The target is a lactoferrin binding protein from Campylobacter, possibly a single domain of it, and the binder is a nanobody (VHH). The site is a largely helical surface with adjoining loops, where methionine, leucine and phenylalanine side chains lie among charged and polar ones. All structures and outcomes here come from computation, and none has been measured in an experiment.

Target sequence: MKKSLLFVALCAFAGQLAAAEMPAACEEYKKVSYDFIDSMAKQAQAQGKKDFDVAATKKEFEADYASIKKMSKEEQESTCNQGIAEVKELENMLKMMGSIK

Starting nanobody sequence: DVQLVESGGGVVQPGGSLRLSCVASGYTSNIVVMGWYRQAPGKEREKVAHIFLPYITVYADSAKGRFTISRDESKNTVYLQMNSLRPEDTAAYYCRAFKLSPRRFYWGQGTLVTVSS

The two are predicted to dock like this:
């Protein structure tokens, strides 16, 4: 019995798009923003409050992040660095509630 | 695309109370933090109280026990109830909001609080 077929499974070729053209600051901005949203969710849960919508908040962040991809590379880096600083300020204020060190 | 309008400032004697209001208008659906800052003459602006919507509150040490931040059910209006006011609470009080998308801080124009006899 012959089995030949190997059509080839085609190599799933992971062509890498230029999606990696965003500055490293923007990867950090995304990370600290997601961490902040998760911190808000933890605080809401610790206070017995469950109406903070993590998924909706992350969806709104993704829309903002997509708009940054349309900027020039220099403007992306400036915007993402400013965003990192602002999100970290907010996270520090949240942690000063004494529930999170 | 967001406007913040403060009201409720005025002159009050020590020990008195005031309630400040901040109304947000425009595209407010993505506001995640609102709060109050103050700046006394000759001093740097400082944090007073913040609410991470819908209901997580934080206070500076100078405000704890005397001031209460709250919001109405629409979450477009935030209040600062200030009790047991002291002369050192004299300042311009500014509302601030952070909108997550597009990412931006917004400031109001300020409302003046004067505590003096």
């Amino acid at each position: 019995m012959k089995k030949s077929l190997l059509f080839v499974a085609l190599c799933a070729f992971a062509g890498q798009l230029a999606a990696a053209e965003m500055p490293a600051a923007c990867e950090e901005y995304k990370k600290v923003s997601y961490d902040f949203i998760d911190s808000m969710a933890k605080q809401a849960q610790a206070q017995g409050k469950k109406d903070f919508d993590v998924a909706a908040t992350k969806k709104e962040f993704e829309a903002d992040y997509a708009s940054i991809k349309k900027m020039s590379k220099e403007e992306q880096e400036s915007t993402c660095n400013q965003g990192i600083a602002e999100v970290k300020e907010l996270e520090n204020m949240l942690k000063m509630m004494g529930s999170i060190k | 695309d967001v406007q913040l309008v403060e009201s409720g400032g005025g002159v009050v004697q020590p020990g008195g109370s005031l309630r400040l209001s901040c109304v947000a208008s425009g595209y407010t659906s993505n506001i995640v933090v609102m709060g109050w800052y103050r700046q006394a003459p000759g001093k740097e602006r400082e944090k007073v109280a913040h609410i991470f919507l819908p209901y997580i509150t934080v206070y500076a040490d100078s405000a704890k026990g005397r001031f209460t931040i709250s919001r109405d059910e629409s979450k477009n209006t935030v209040y600062l109830q200030m009790n047991s006011l002291r002369p050192e609470d004299t300042a311009a009080y500014y509302c601030r909001a952070f909108k997550l998308s597009p990412r931006r801080f917004y400031w109001g124009q300020g409302t003046l609080v004067t505590v003096s006899s």

Residues are numbered sequentially along each chain, without an antibody numbering scheme. At the start, binder F52 in CDR2 lies against target F36, M40, L90, M93 and L94. Binder V33 in CDR1 meets target L90, while framework K47 and CDR2 H50 meet target M93. In CDR3, F98 and F105 rest against target E86 and L90, and R96 forms a salt bridge with target E89. Each candidate is built on the best design so far, called the reference, and compared with it. Edits always name binder residues.

## Candidate 1: P102V

P102, in CDR3, has no consistent contact with the target. For P102V, the model expects binding to hold. The valine only grazes target D64, and a hydrophobic side chain probably has little to offer that carboxylate. The starting design remains the reference.

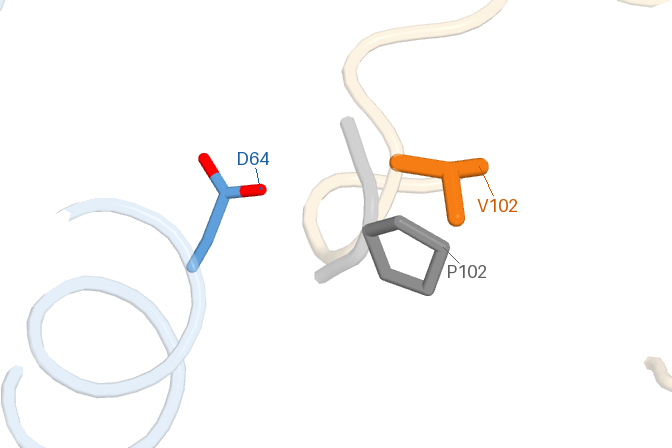
P102V near target D64, with the old side chain in gray, the new one in orange and target residues in blue. Throughout, dashed lines are the polar contacts of just the one model drawn; the text counts only contacts that most of the models share.

## Candidate 2: F52L, R96Q and S101T

Binder F52 sits in the hydrophobic patch around target F36 and M40, binder R96 pairs with target E89, and binder S101 brushes target D64. This variant is predicted to bind more weakly than the reference, and the model cannot place it reliably. Losing the aromatic ring or the positive charge could each be costly, but the combined edits prevent assigning a cause. None is kept.

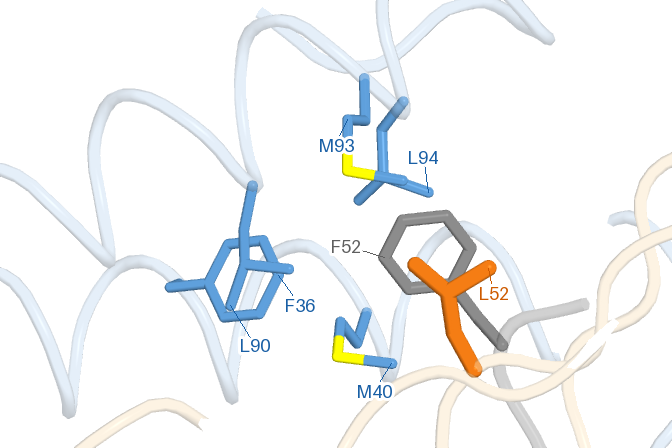
F52L with target F36, M40, L90, M93 and L94.

## Candidate 3: F52V

This edit changes only the CDR2 phenylalanine that contacts target F36, M40, L90, M93 and L94. Against the reference, F52V is predicted to leave the nanobody a poorer binder. Again no dependable pose emerges. Valine is hydrophobic but short, so this result and the leucine variant suggest that the patch needs the reach and breadth of a ring. Phenylalanine stays.

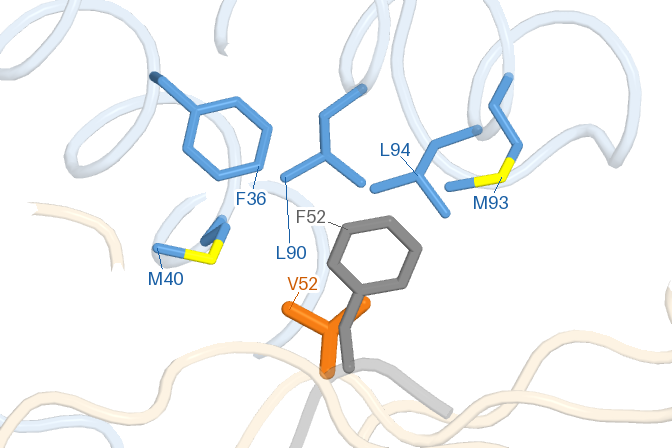
F52V with target F36, M40, L90, M93 and L94.

## Candidate 4: R103E

R103, in CDR3, makes only glancing contact with target E86. Swap in R103E and the modelled binding ends up much like that of the reference. The glutamate skims target Q82. Binder F98 gains target M93, while binder F52 loses target M40 and binder F105 loses target L90. Position 103 seems peripheral enough in this pose to tolerate a charge reversal. The edit is not retained.

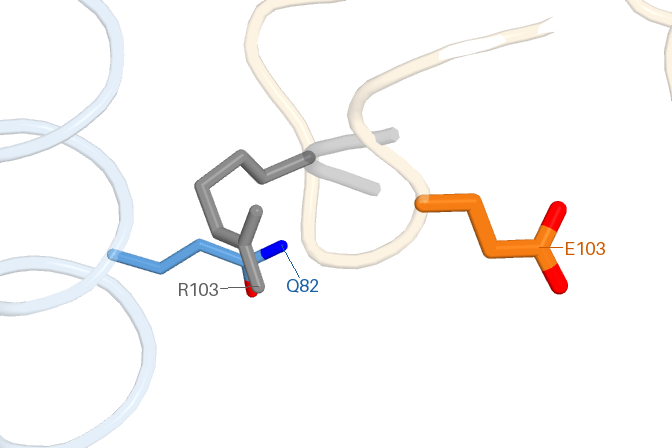
R103E near target Q82, with the old binder overlaid on the new pose.

## Candidate 5: P54G

P54 lies in CDR2 and makes no lasting contact with the target. For P54G, the model expects binding to rise sharply. The glycine makes no lasting contact either, but the pose shifts. Binder V33 moves from target L90 to M93, and framework Y37 and R45 reach target I100. Binder K47 and V58 give up their packing against target M93 and M97, respectively.

Proline restricts the backbone, whereas glycine permits unusual turn geometries, so the edit probably lets CDR2 settle into a better fit. This candidate becomes the reference.

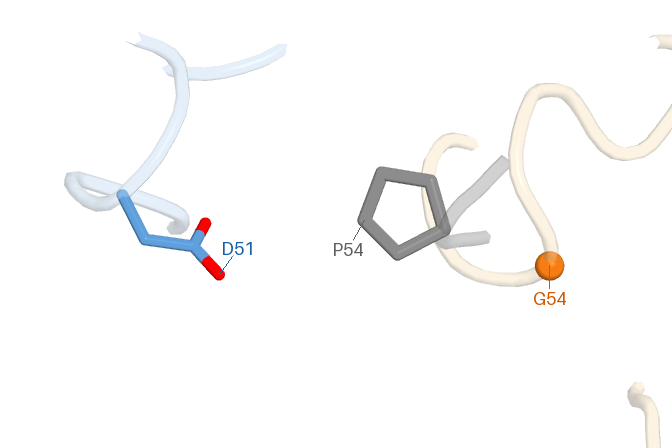
P54G near target D51.

## Candidate 6: T57E

Binder T57, in CDR2, hydrogen-bonds through its backbone to target Q47. The T57E variant is predicted to bind far more weakly than the reference. The glutamate only grazes target M97, and the bond to Q47 is gone. The nanobody slips back toward its starting contacts, returning V33 to target L90 and releasing target I100. In this background, the edit appears to upset the arrangement gained with G54, and it is set aside.

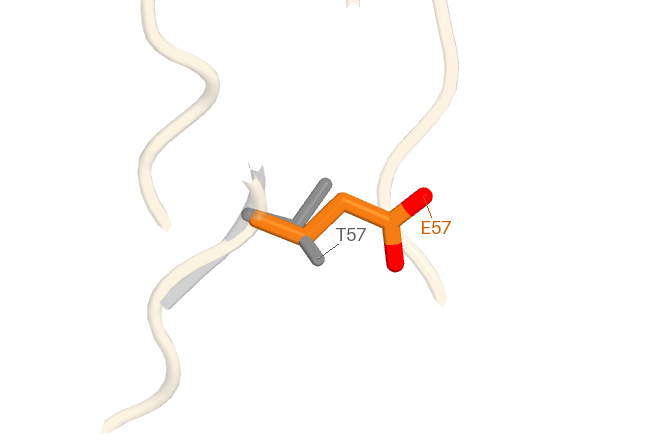
T57E, with the old binder overlaid on the new pose and no target residue close enough to be drawn.

## Candidate 7: Y55D

Y55, in CDR2, rests against the target loop residues K49 and D51. Y55D is predicted to leave binding essentially unchanged. The aspartate keeps just a light contact with target K49. As the pose shifts, binder I56 gains target M40 and Q43, while binder K47 loses a hydrogen bond to the backbone of target M97. The ring seems dispensable at this polar edge, perhaps because other contacts compensate. The reference stands.

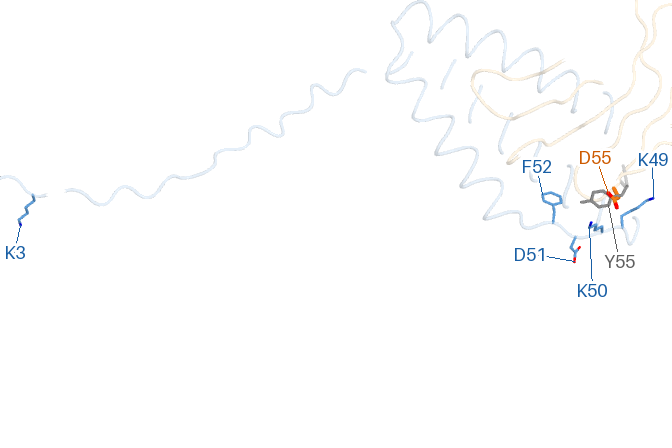
Y55D with target K3, K49, K50, D51 and F52.

## Candidate 8: L53R

Binder L53, in CDR2, contacts target M40 and the target's own F52. With L53R swapped in, the nanobody is expected to be a much weaker binder. The arginine still meets target F52 but loses M40, and the pose drifts toward the starting contacts, away from target I100. A long, charged side chain probably suits these nonpolar neighbours poorly. Leucine is retained.

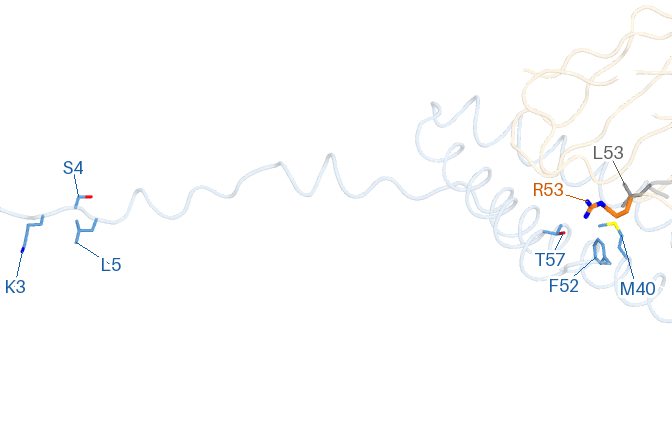
L53R with target K3, S4, L5, M40, F52 and T57.

## Candidate 9: Y55Q, Y59F and L100R

In CDR2, Y55 lies against target K49 and D51, and Y59 brushes target M96. In CDR3, L100 contacts target E86. For the three edits together, the model expects binding to stay about level.

Binder Q55 lightly touches target Q47, K49, D51 and F52, binder F59 still brushes target M96, and binder I56 gains target M40 and Q43. Binder R100 hydrogen-bonds to target Y29 and forms salt bridges with target D64 and E86. These attractive pairings bring no net gain, possibly because removing water from charges is costly or because the edits offset one another. None is carried forward.

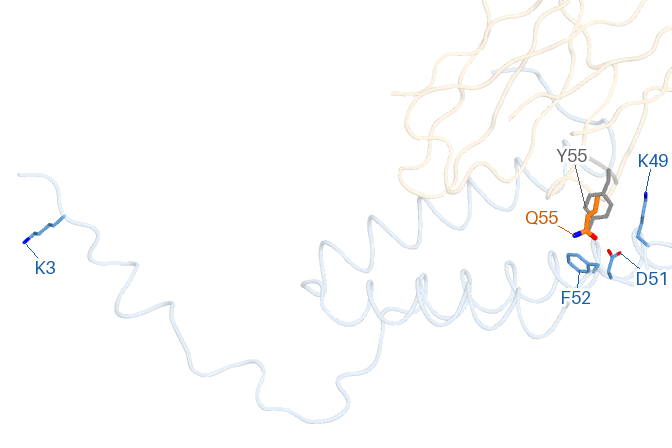
Y55Q with target K3, K49, D51 and F52.

## Candidate 10: R103N

In the current reference, binder R103 lies against target E86. The R103N variant is predicted to be the weaker binder of the two. The asparagine hydrogen-bonds to target Y29 and S33, and binder K47 gains a salt bridge with target E89. However, binder V33 returns to target L90 and the framework contacts with target I100 disappear. The new polar bonds apparently come at the price of a better pose, which may explain why this position matters more than in candidate 4. Arginine stays.

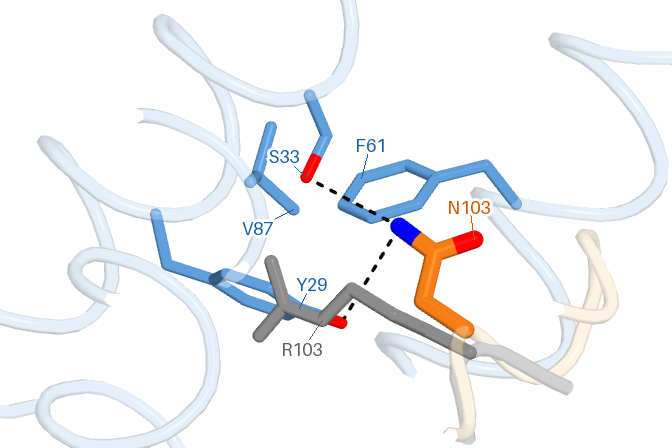
R103N with target Y29, S33, F61 and V87, with the old binder overlaid on the new pose.

## Candidate 11: V58S

V58, in CDR2, nestles against target L94 and M96. Against the reference, V58S is predicted to make a much poorer binder, and the model finds no trustworthy placement for it. A small hydroxyl-bearing side chain probably cannot replace valine's close fit to these hydrophobic residues. The edit is dropped.

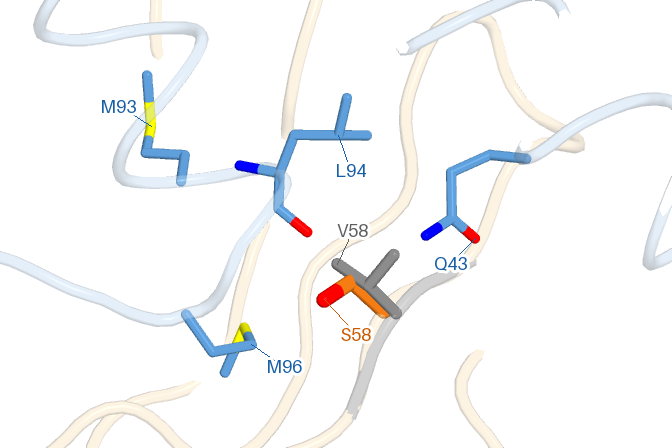
V58S with target Q43, M93, L94 and M96, with the variant overlaid on the earlier design's pose.

## Candidate 12: F52R, I56F and Y59D

All three edits fall in CDR2, where F52 contacts target F36, M40, M93 and L94, I56 contacts target A44, and Y59 grazes target M96. Swap them in and the modelled binding ends up far weaker, with no reliable pose. A charge in the hydrophobic patch is a plausible cause, given the earlier results at position 52, but the added bulk at 56 or the acid at 59 may also contribute. The reference is unchanged.

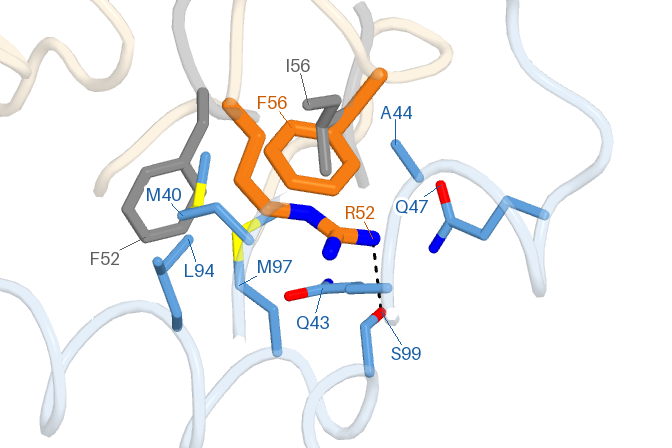
F52R and I56F with target M40, Q43, A44, Q47, L94, M97 and S99.

## Candidate 13: L100Q

Binder L100, in CDR3, sets its nonpolar side chain against target E86. For L100Q, the model expects binding to rise. The glutamine keeps that contact and also lies against target L6 and V8, hydrogen-bonding to their backbone. Binder L53 gains target L6, and binder Y55 bonds to the backbone of target F52.

An amide probably suits this partly polar setting better than leucine does. Polar contacts alone are no guarantee, however, since arginine here brought no gain alongside the other edits of candidate 9. The design with P54G and L100Q becomes the reference.

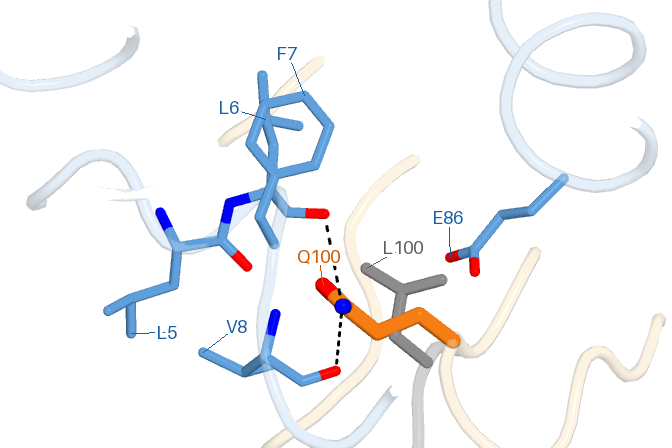
L100Q with target L5, L6, F7, V8 and E86.

## Candidate 14: V58Y

Binder V58 now contacts target Q43, L94 and M96. The V58Y variant is predicted to bind much less tightly than the reference. The nanobody adopts a different pose, with the tyrosine against target M93, M96 and M97. The ring is probably too large for the space valine fills. Together with the serine result, this suggests a need for a compact hydrophobic side chain, and valine is kept.

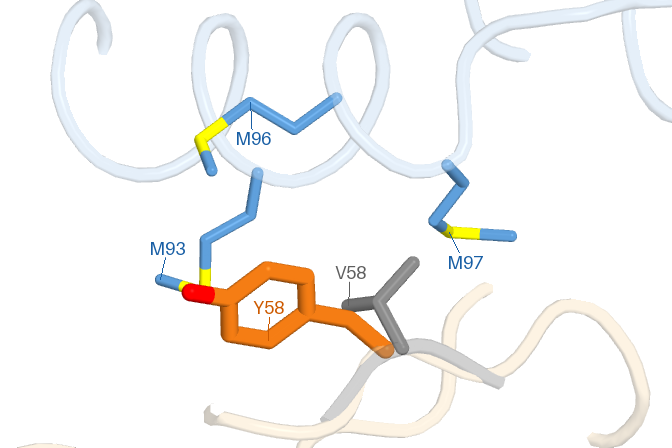
V58Y with target M93, M96 and M97, with the old binder overlaid on the new pose.

## Candidate 15: Y55D, T57E and F98Y

Binder Y55 contacts target K49 and D51 and bonds to the backbone of target F52. Binder T57 hydrogen-bonds to target Q47, and F98 in CDR3 lies against target E86, L90 and M93. Together, these edits are predicted to make the nanobody a better binder.

Binder D55 bonds through its backbone to target K49, although its charge sits near the like charge of target D51. Binder E57 keeps the backbone bond to target Q47 and adds a salt bridge with K49. Binder Y98 stays against target E86 and L90 and now hydrogen-bonds to E86. The pose shifts, so that binder R96 pairs with target E89, K47 meets target M93, and Q100 trades its bond to target L6 for one to D64. Binder L53 loses target L6 and M40.

Complementing target K49 and E86 plausibly helps, but no single edit can be credited. On an earlier reference, Y55D alone was neutral and T57E alone was strongly unfavorable, so context evidently matters. All three edits enter the reference.

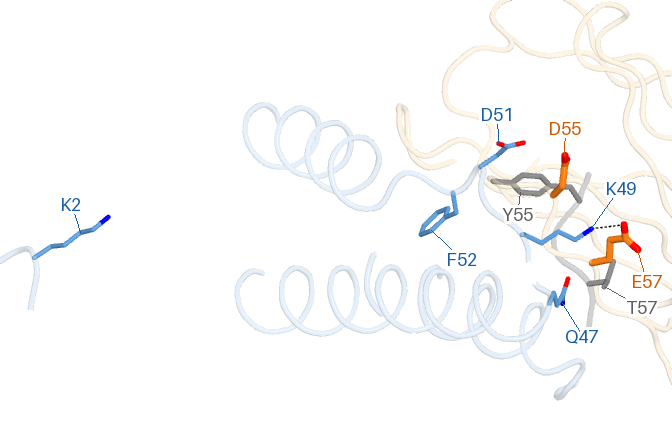
Y55D and T57E with target K2, Q47, K49, D51 and F52.

## Candidate 16: R103M

Binder R103 now lies against target D64 and I68 and forms a salt bridge with D64. With R103M swapped in, the nanobody is expected to end up a weaker binder. The methionine moves to target E86 and E89, bonding to E86 through its backbone. Binder Y98 loses its hydrogen bond to target E86, and binder F105 loses target L90. Removing the charge pair probably unsettles CDR3 in this pose. The edit is not adopted.

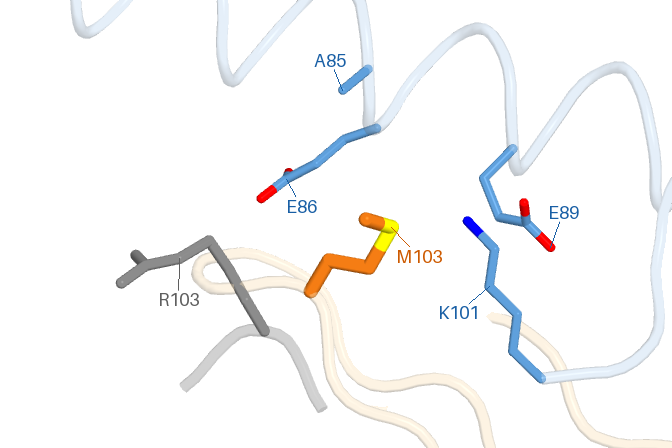
R103M with target A85, E86, E89 and K101, with the old binder overlaid on the new pose.

## The resulting design

The best design overall is candidate 15, which carries P54G, Y55D, T57E, F98Y and L100Q. It is predicted to bind far better than the starting nanobody, and its interface is modelled with confidence.

Final sequence: DVQLVESGGGVVQPGGSLRLSCVASGYTSNIVVMGWYRQAPGKEREKVAHIFLGDIEVYADSAKGRFTISRDESKNTVYLQMNSLRPEDTAAYYCRAYKQSPRRFYWGQGTLVTVSS

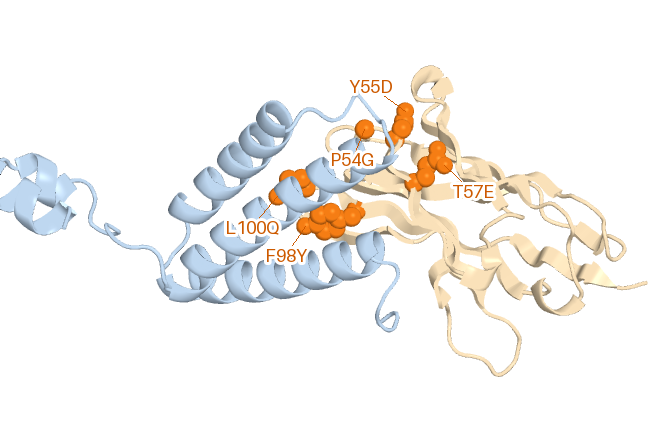
The whole final complex, with the target in pale blue, the binder in pale orange and the side chains that differ from the start as orange spheres.

## What the target wants

The predictions favor a hydrophobic centre supplied by CDR2. Binder position 52 takes a phenylalanine against target F36, M40, M93 and L94, position 58 a compact valine against target L94 and M96, and position 53 a leucine beside target F52. Glycine at binder position 54 appears to permit the preferred pose, in which binder V33 meets target M93 and the framework reaches target I100.

Around this centre, the favored design matches polar partners. Binder E57 pairs with target K49, although it appears beneficial only in combination, and position 55 tolerates polar replacements. In CDR3, R96 pairs with target E89, Y98 bonds to target E86, and Q100 and R103 engage target D64, while F105 covers target L90 and M93.

The predictions argue against smaller or charged side chains at binder position 52, a charge like arginine's at 53, and either a small polar or a bulky residue at 58. They also disfavor replacing R103 once it engages the target. Added hydrogen bonds or salt bridges offer little if the pose that supports the hydrophobic centre is lost.